The starting design was a 72-residue minibinder of three helices, modelled against a restriction endonuclease. Its second and third helices lay along a helix near the target's N terminus, while the start of its first helix reached a neighbouring loop.

Target sequence: MNIKVGKGNFNIATTIIEIINEYTKTKQDAFQRFVKQCEALQDIENTTPEKVEEFIIGLLAPNVDARLFEIVSYSILKFYYHDQTIIWGYEMDKLNTENLKLYKTGRTNANDGGIDFVMKPLGRFFQVTETLDFKKYFLDIDKIQKYPITFVIKSDEDVDPLKKKIQDNADKTYTIRAIVEKYMACIEEVINIPMLNIRFNEAVKQGYLNNILDEIVVQSKVEFNYTDEEDEE

Starting binder: QSIFELSEKLMKEIYRKFREIMAYAKRLGVSKKDRRRISNQLKNAISDVRGIRDLKQLIELFDRILEYLRKQ

Folding the sequences together gives this model.
Amino acid sequence: MNIKVGKGNFNIATTIIEIINEYTKTKQDAFQRFVKQCEALQDIENTTPEKVEEFIIGLLAPNVDARLFEIVSYSILKFYYHDQTIIWGYEMDKLNTENLKLYKTGRTNANDGGIDFVMKPLGRFFQVTETLDFKKYFLDIDKIQKYPITFVIKSDEDVDPLKKKIQDNADKTYTIRAIVEKYMACIEEVINIPMLNIRFNEAVKQGYLNNILDEIVVQSKVEFNYTDEEDEE
Amino acid sequence: QSIFELSEKLMKEIYRKFREIMAYAKRLGVSKKDRRRISNQLKNAISDVRGIRDLKQLIELFDRILEYLRKQ
Repeated sequence: MNIKVGKGNFNIATTIIEIINEYTKTKQDAFQRFVKQCEALQDIENTTPEKVEEFIIGLLAPNVDARLFEIVSYSILKFYYHDQTIIWGYEMDKLNTENLKLYKTGRTNANDGGIDFVMKPLGRFFQVTETLDFKKYFLDIDKIQKYPITFVIKSDEDVDPLKKKIQDNADKTYTIRAIVEKYMACIEEVINIPMLNIRFNEAVKQGYLNNILDEIVVQSKVEFNYTDEEDEE
Repeated sequence: QSIFELSEKLMKEIYRKFREIMAYAKRLGVSKKDRRRISNQLKNAISDVRGIRDLKQLIELFDRILEYLRKQ
């Protein structure tokens, strides 16, 4: 028979907080192991291009962690656009050529209405999601109307059904049809997992496989507050 | 069908379990100050959800907390 000790000897609140902290640490440890896997693949003695390609393709799946999917999507698209340029100017004899550059907005920029990446100088906005919860993304429709939006969706479904689901979710989120119509008009592109795979393969053909892997490591370290073991010493 | 329907269902389950945890802690005599600490930490975990995998893991976390509370 167990002797029950009064609550004063066991702090229920402290124990609950410890259970929550264990959950958080388990997720952090999984991400640290992921960074270690990536670093092993960066070591030319431990890998082949085929192993790196297979690893990254495996991260483009509907069941992958959403934060990892965002990081991998960013890294692929960054280098998919790397050599692309835009020509712009106000007069035909004064045209400028600029590279397309993709920037990740980071987790601390909560005021951007859920925008995950921005492409400059075009000013294209990217949102990465699997649930399409528009309450998170549609705080200020004026921001959305200024620049086209591309959705990167963690799904194997075809683009047309996905666009329909975007429409349906927007209708549930906003009761005013004019607002929904304006939002849908701002959508420039919907990118699913098959399209990401195609763009990854194109970036690899252009020679960016290792750059993509390097970017995944950098972004993972930033996202998860990973401290390099060498710096800890 | 859909990831949307599953997501909505899992979110409803999470909020139901959240309320159960807080009610159970109150019934066991956890102070208002400590219940606020617990609530804030649970809300932080909910705010970090990015997808269905996170929702399933969070339900597992909340079930572990409920199991602990039932043994008190």

All structures and changes in binding were computed, and none was checked by measurement. Target residues are labelled as such below, and all others belong to the binder. Each mutant was made from the incumbent, the best design up to that point.

The first mutant combined L28A and Y68G. L28, in helix 1, had rested on target I12, and Y68, in helix 3, had covered target I12, T15, I16 and I19. Bearing these mutations, the binder was predicted to bind less strongly. A28 only grazed the target and G68 made no lasting contact. Lost hydrophobic burial was the likely cause, though glycine may also have loosened the helix.

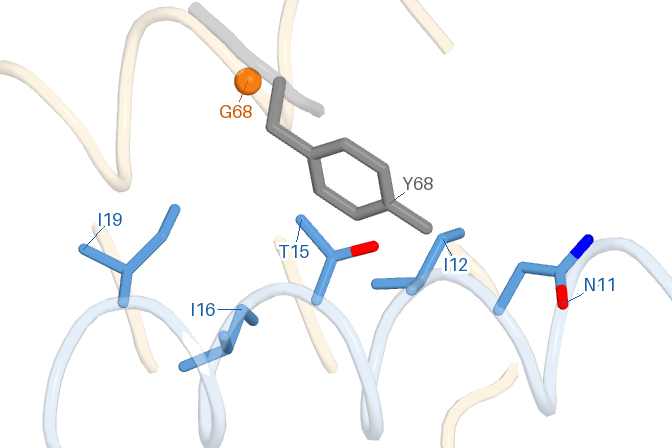
Y68G beside target I12, T15, I16 and I19, with the old side chain in gray, the new residue in orange and the target in blue. Each close-up shows one of several predicted models, with close polar atoms joined by dashes; the discussion ignores those that don't recur across predictions.

I3N and Q41F came next. I3 had brushed target E130 and T131, while Q41, in helix 2, had lain against target I17 and I20. This form was predicted to outperform the incumbent, and both mutations were carried forward. F41 met the same isoleucines, R37 settled onto target I17, and N3 stayed marginal. A phenyl ring probably suited this nonpolar patch better than an amide, although the mutations were not tested separately.

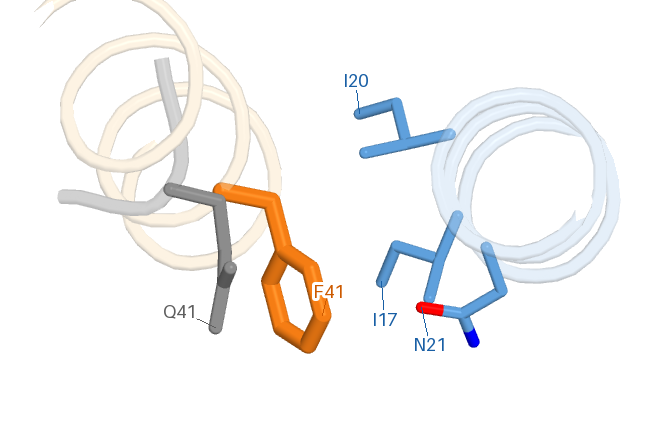
Q41F with target I17, I20 and N21.

Q57E and Y68V altered helix 3, where Q57 had skimmed target Y23 and K27 and Y68 had spanned the patch from target I12 to I19. The predicted result was that binding deteriorated. E57 formed a salt bridge with target K27 and Q72 reached target I12, but V68 retained only target T15. Valine was probably too short to replace the ring.

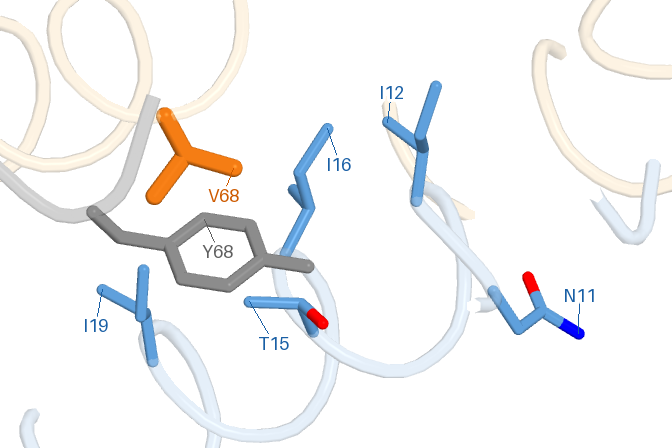
Y68V with target I12, T15, I16 and I19.

In helix 1, F4Q was paired with S7P. F4 had contacted target T131 and K165, whereas S7 had no stable partner in the incumbent. Predicted binding moved in neither direction, and the incumbent stood. Q4 hydrogen-bonded to target N169 and P7 leaned on target T131, perhaps offsetting the lost aromatic packing.

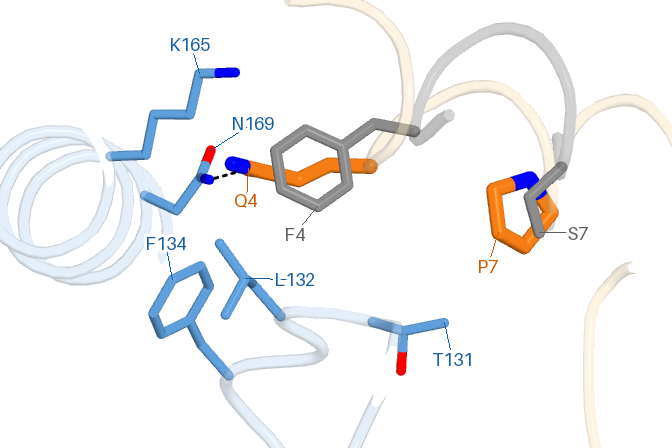
F4Q and S7P with target T131, K165 and N169.

F41H and S47R changed helix 2, replacing the ring on target I17 and I20 and a serine without regular contacts. Predicted affinity was compromised. H41 kept the same neighbours, and R47 formed a salt bridge with target E230, which also lay near the like-charged D48. The more polar ring on a hydrophobic surface, the nearby repulsion, or both may have been responsible.

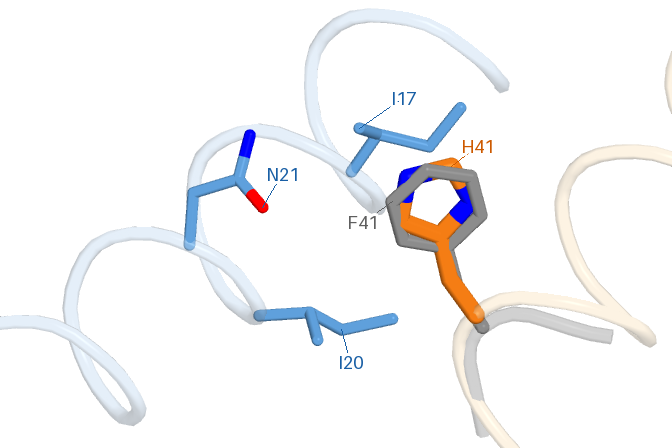
F41H with target I17, I20 and N21.

S47H was then combined with L61I. S47 had been unengaged, while L61, in helix 3, had nestled among target I19, I20 and Y23. With these mutations, the binder was predicted to bind far less strongly. H47 found no partner and I61 lost target I19. Although A45 gained target I20, I65 lost it, Y68 left target I19, and the salt bridge from D54 to target R67 disappeared. Branching nearer the backbone at position 61 may have disturbed the seating of helix 3, though an effect of H47 could not be excluded.

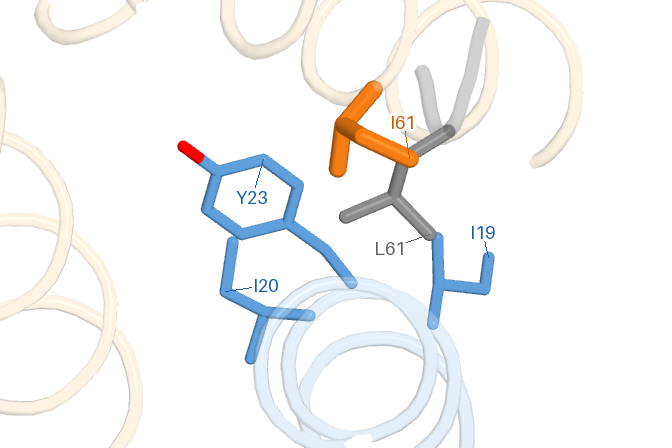
L61I with target I19, I20 and Y23.

Another mutant carried F4L and A45L. F4 had touched target T131 and K165, and A45, in helix 2, had made no consistent contact. Against the target, this form performed better in the prediction and became the incumbent. L4 made a backbone-to-backbone hydrogen bond with target T131 and lay against target D133. L45 reached target I20 and Y23, and Q57 also closed onto that tyrosine. The larger side chain at 45 plausibly filled a hydrophobic gap, but either mutation could have supplied the gain.

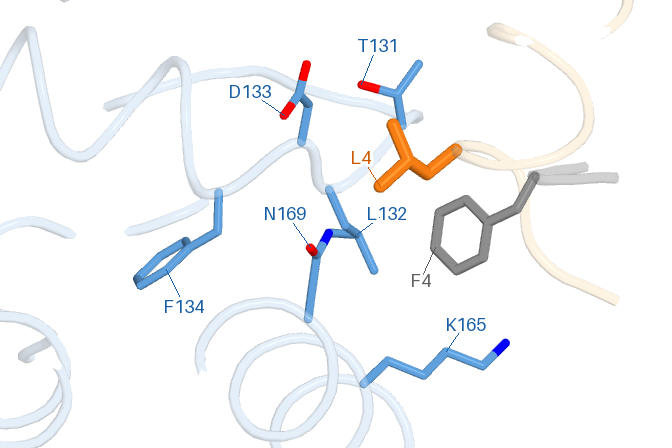
F4L with target T131, D133 and K165.

Q1E and V49I affected loop residues that had no persistent contact with the target. Predicted binding held steady, and neither mutation was kept. Both new residues also stayed clear of the target, consistent with the outcome, although R50 came near the like-charged target R67.

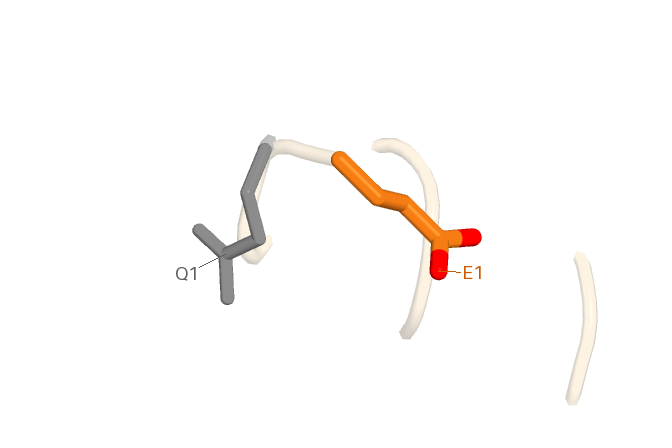
Q1E, with no target residue near enough to be drawn.

Q57F and L58D replaced adjacent helix 3 residues that had both rested on target Y23. The predicted direction of binding was downward. F57 lay against target Y23 and K27, and L61 gained target I20, but D58 disengaged. Exchanging leucine for a short, charged side chain beside the tyrosine probably cost more than the new packing returned.

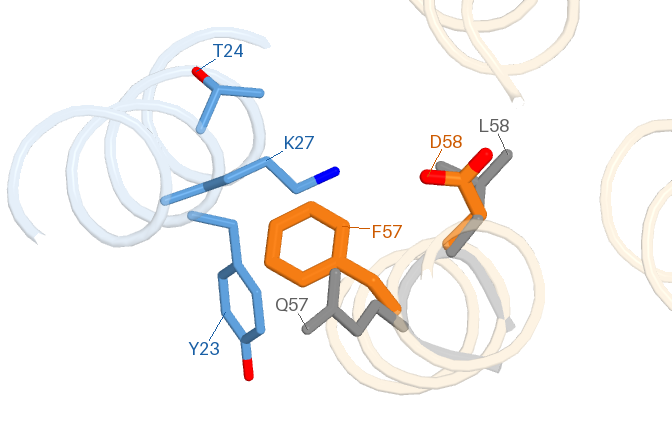
Q57F and L58D with target Y23, T24 and K27.

R53A and L69E fell near opposite ends of helix 3. R53 had hydrogen-bonded to the backbone of target N63, and L69 had contacted target I16. Computed affinity was reduced. A53 lost the hydrogen bond, E69 remained against the isoleucine, and L45 slipped off target I20. Both the missing bond and a carboxylate on a nonpolar surface were plausible causes.

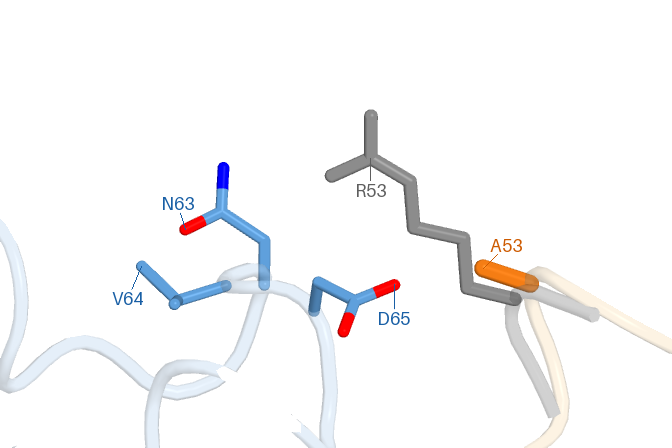
R53A with target N63, V64 and D65.

R50Q and I52R changed the entry to helix 3. R50 had lain against target R67, near the like-charged target R107, while I52 had held target E130 through packing and a backbone hydrogen bond. The binder bearing this pair was predicted to bind much less strongly, and its pose shifted. Q50 made no lasting contact, and R52 sat near the positive target K136. N3 lost a hydrogen bond to the backbone of target E130, and Q57 left target Y23. Replacing a nonpolar anchor with a repelled charge may have driven the shift, possibly together with the loss of R50.

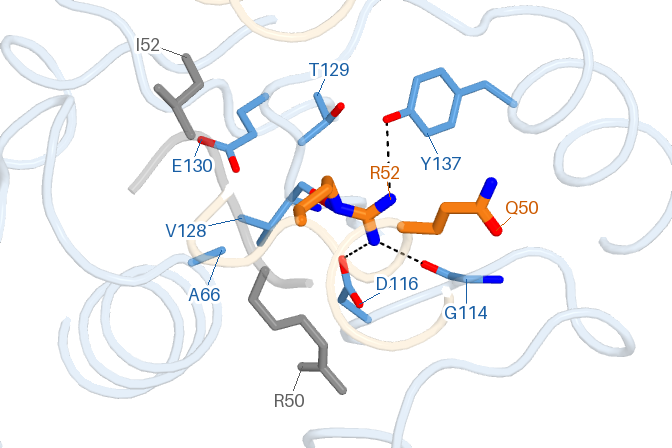
R50Q and I52R, with the old binder laid onto the new pose, near target A66, D116, E130 and Y137.

Q1E recurred alongside D34N. Q1 had been free of the target, and D34, in helix 2, had touched target A13. This form was predicted to perform on a par with the incumbent, which was retained. E1 stayed free and N34 kept the alanine contact, suggesting that this contact did not depend on charge.

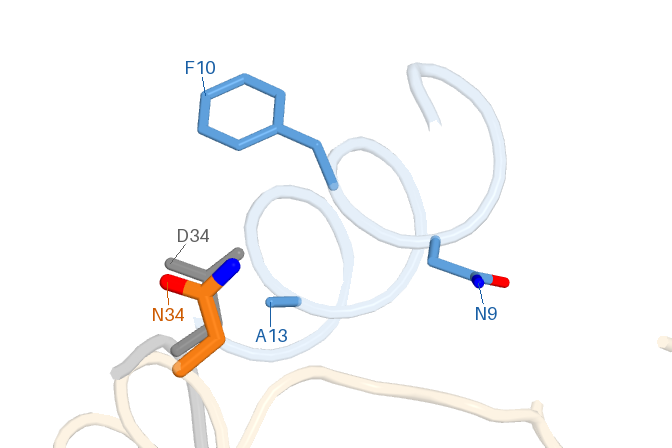
D34N with target N9, F10 and A13.

R37I was tried with V49I. R37, in helix 2, had leaned on target I17, whereas V49 had no regular partner. Modelled binding was essentially unchanged, and the pair was not adopted. I37 only brushed target I17, I49 remained unengaged, and I65 gained target I19. The arginine contact was apparently either peripheral or compensated.

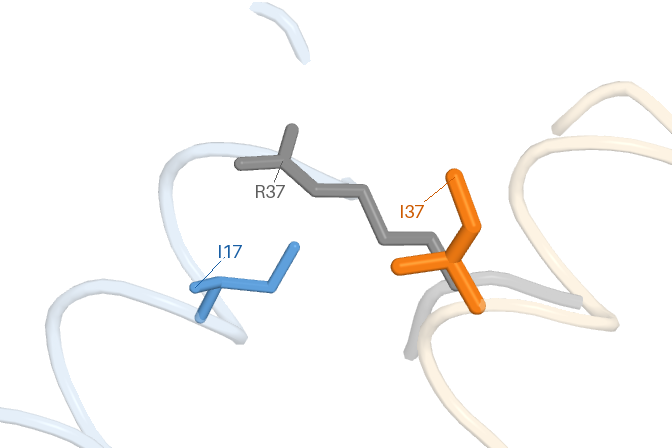
R37I with target I17.

Q1Y and V30G changed the free N terminus and a valine, in the loop after helix 1, that had covered target I12. Predicted binding fell sharply. The mutant could not be placed reliably on the target, so no contacts were available to explain the result. Glycine may have removed useful packing and made the loop too flexible, but the tyrosine's share was unknown.

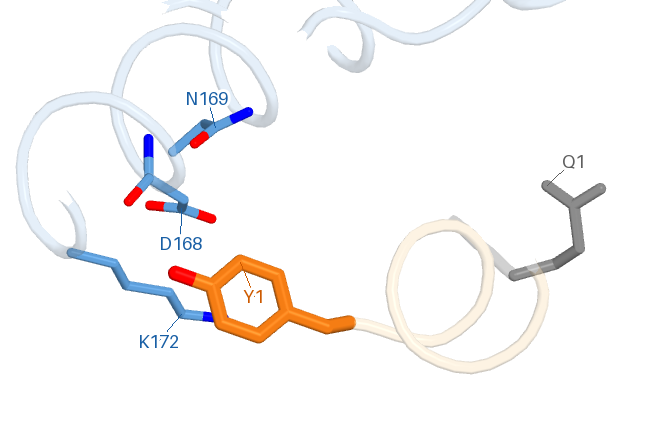
Q1Y, laid onto the earlier design's pose, with target D168, N169 and K172.

L42I and I65E followed. L42, in helix 2, had contacted target I20, and I65, in helix 3, had bridged target I16 and I20. Predicted affinity was severely compromised, and no dependable binding geometry emerged. Burying a charge amid these isoleucines would be expected to be costly, and the altered branching at 42 may have added to the penalty.

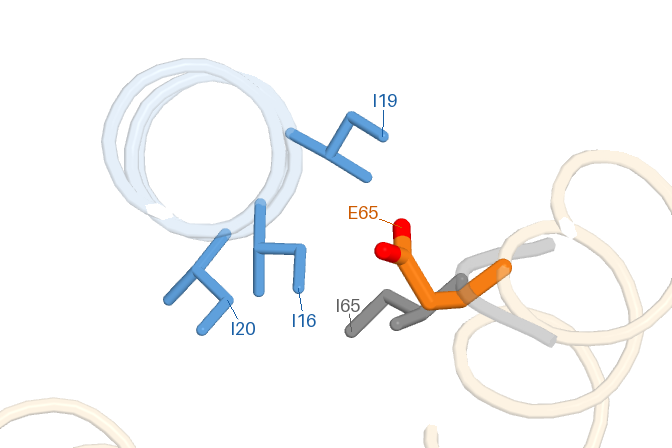
I65E, laid onto the earlier design's pose, with target I16, I19 and I20.

K32S was paired with Q57E. K32, in helix 2, had not engaged the target, while Q57 had rested on target Y23. With these mutations, the binder was predicted to bind about as strongly, leaving the incumbent in place. S32 stayed out of contact. E57 kept the packing and added a hydrogen bond to target Y23 and a salt bridge with target K27, gains perhaps cancelled by the cost of shedding water. This also pointed to Y68V as the likelier liability in the earlier Q57E mutant.

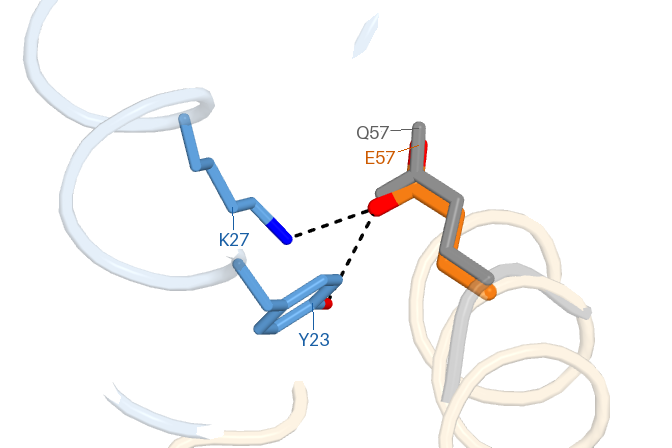
Q57E with target Y23 and K27.

N3K and V30I replaced an asparagine that had touched target E130 and hydrogen-bonded to its backbone, and the valine on target I12. In the prediction, this form performed about as well as the incumbent and was not kept. K3 formed a salt bridge with target E130 and a hydrogen bond to the backbone of target K154. I30 stayed on target I12, where Q72 gained contact and L28 lost it. The changes seemed to exchange interactions of similar worth.

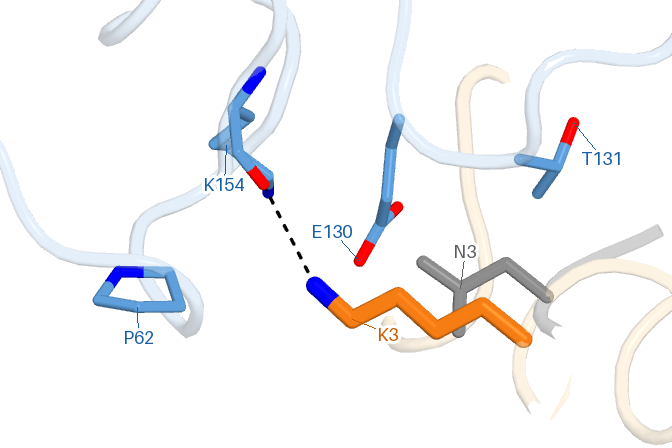
N3K with target E130, T131 and K154.

The best design overall carried I3N, F4L, Q41F and A45L. It was predicted to bind better than the starting design, and its interface was modelled with confidence.

Final binder: QSNLELSEKLMKEIYRKFREIMAYAKRLGVSKKDRRRISNFLKNLISDVRGIRDLKQLIELFDRILEYLRKQ

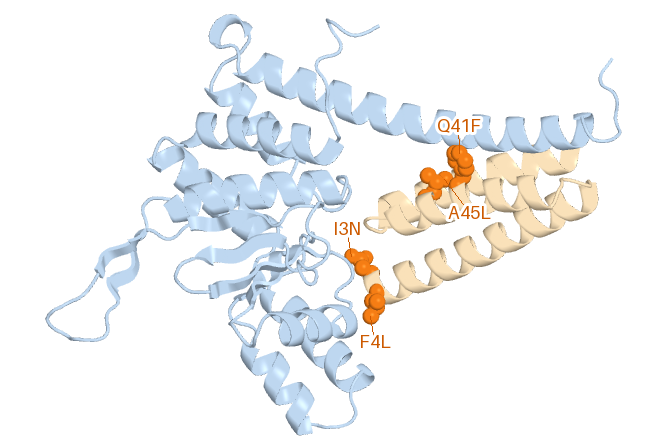
The final complex, with the target in pale blue, the binder in pale orange and the side chains that differ from the start as orange spheres.

Taken together, the predictions favored hydrophobic cover of the helical face formed by target I12, I16, I17, I19, I20 and Y23. The best design supplied it with aromatic rings at 41 and 68, leucines at 42, 45, 58, 61 and 69, isoleucine at 65, and valine at 30, where isoleucine was also tolerated. Beside this core, N3, L4 and I52 held the loop around target E130 and T131 through packing and hydrogen bonds involving the backbone. R53 bonded to target N63, and D54 paired with target K27 and R67.

Because mutations came in pairs, the preferences of individual positions remained inferences. The predictions disfavored mutants with acidic residues at 58, 65 or 69, small residues at 68, glycine at 30, histidine at 41, arginine at 52, or isoleucine in place of leucine at 42 or 61. Extra salt bridges at the rim brought no evident benefit, whereas both predicted gains included a well-sized nonpolar side chain placed against target I20.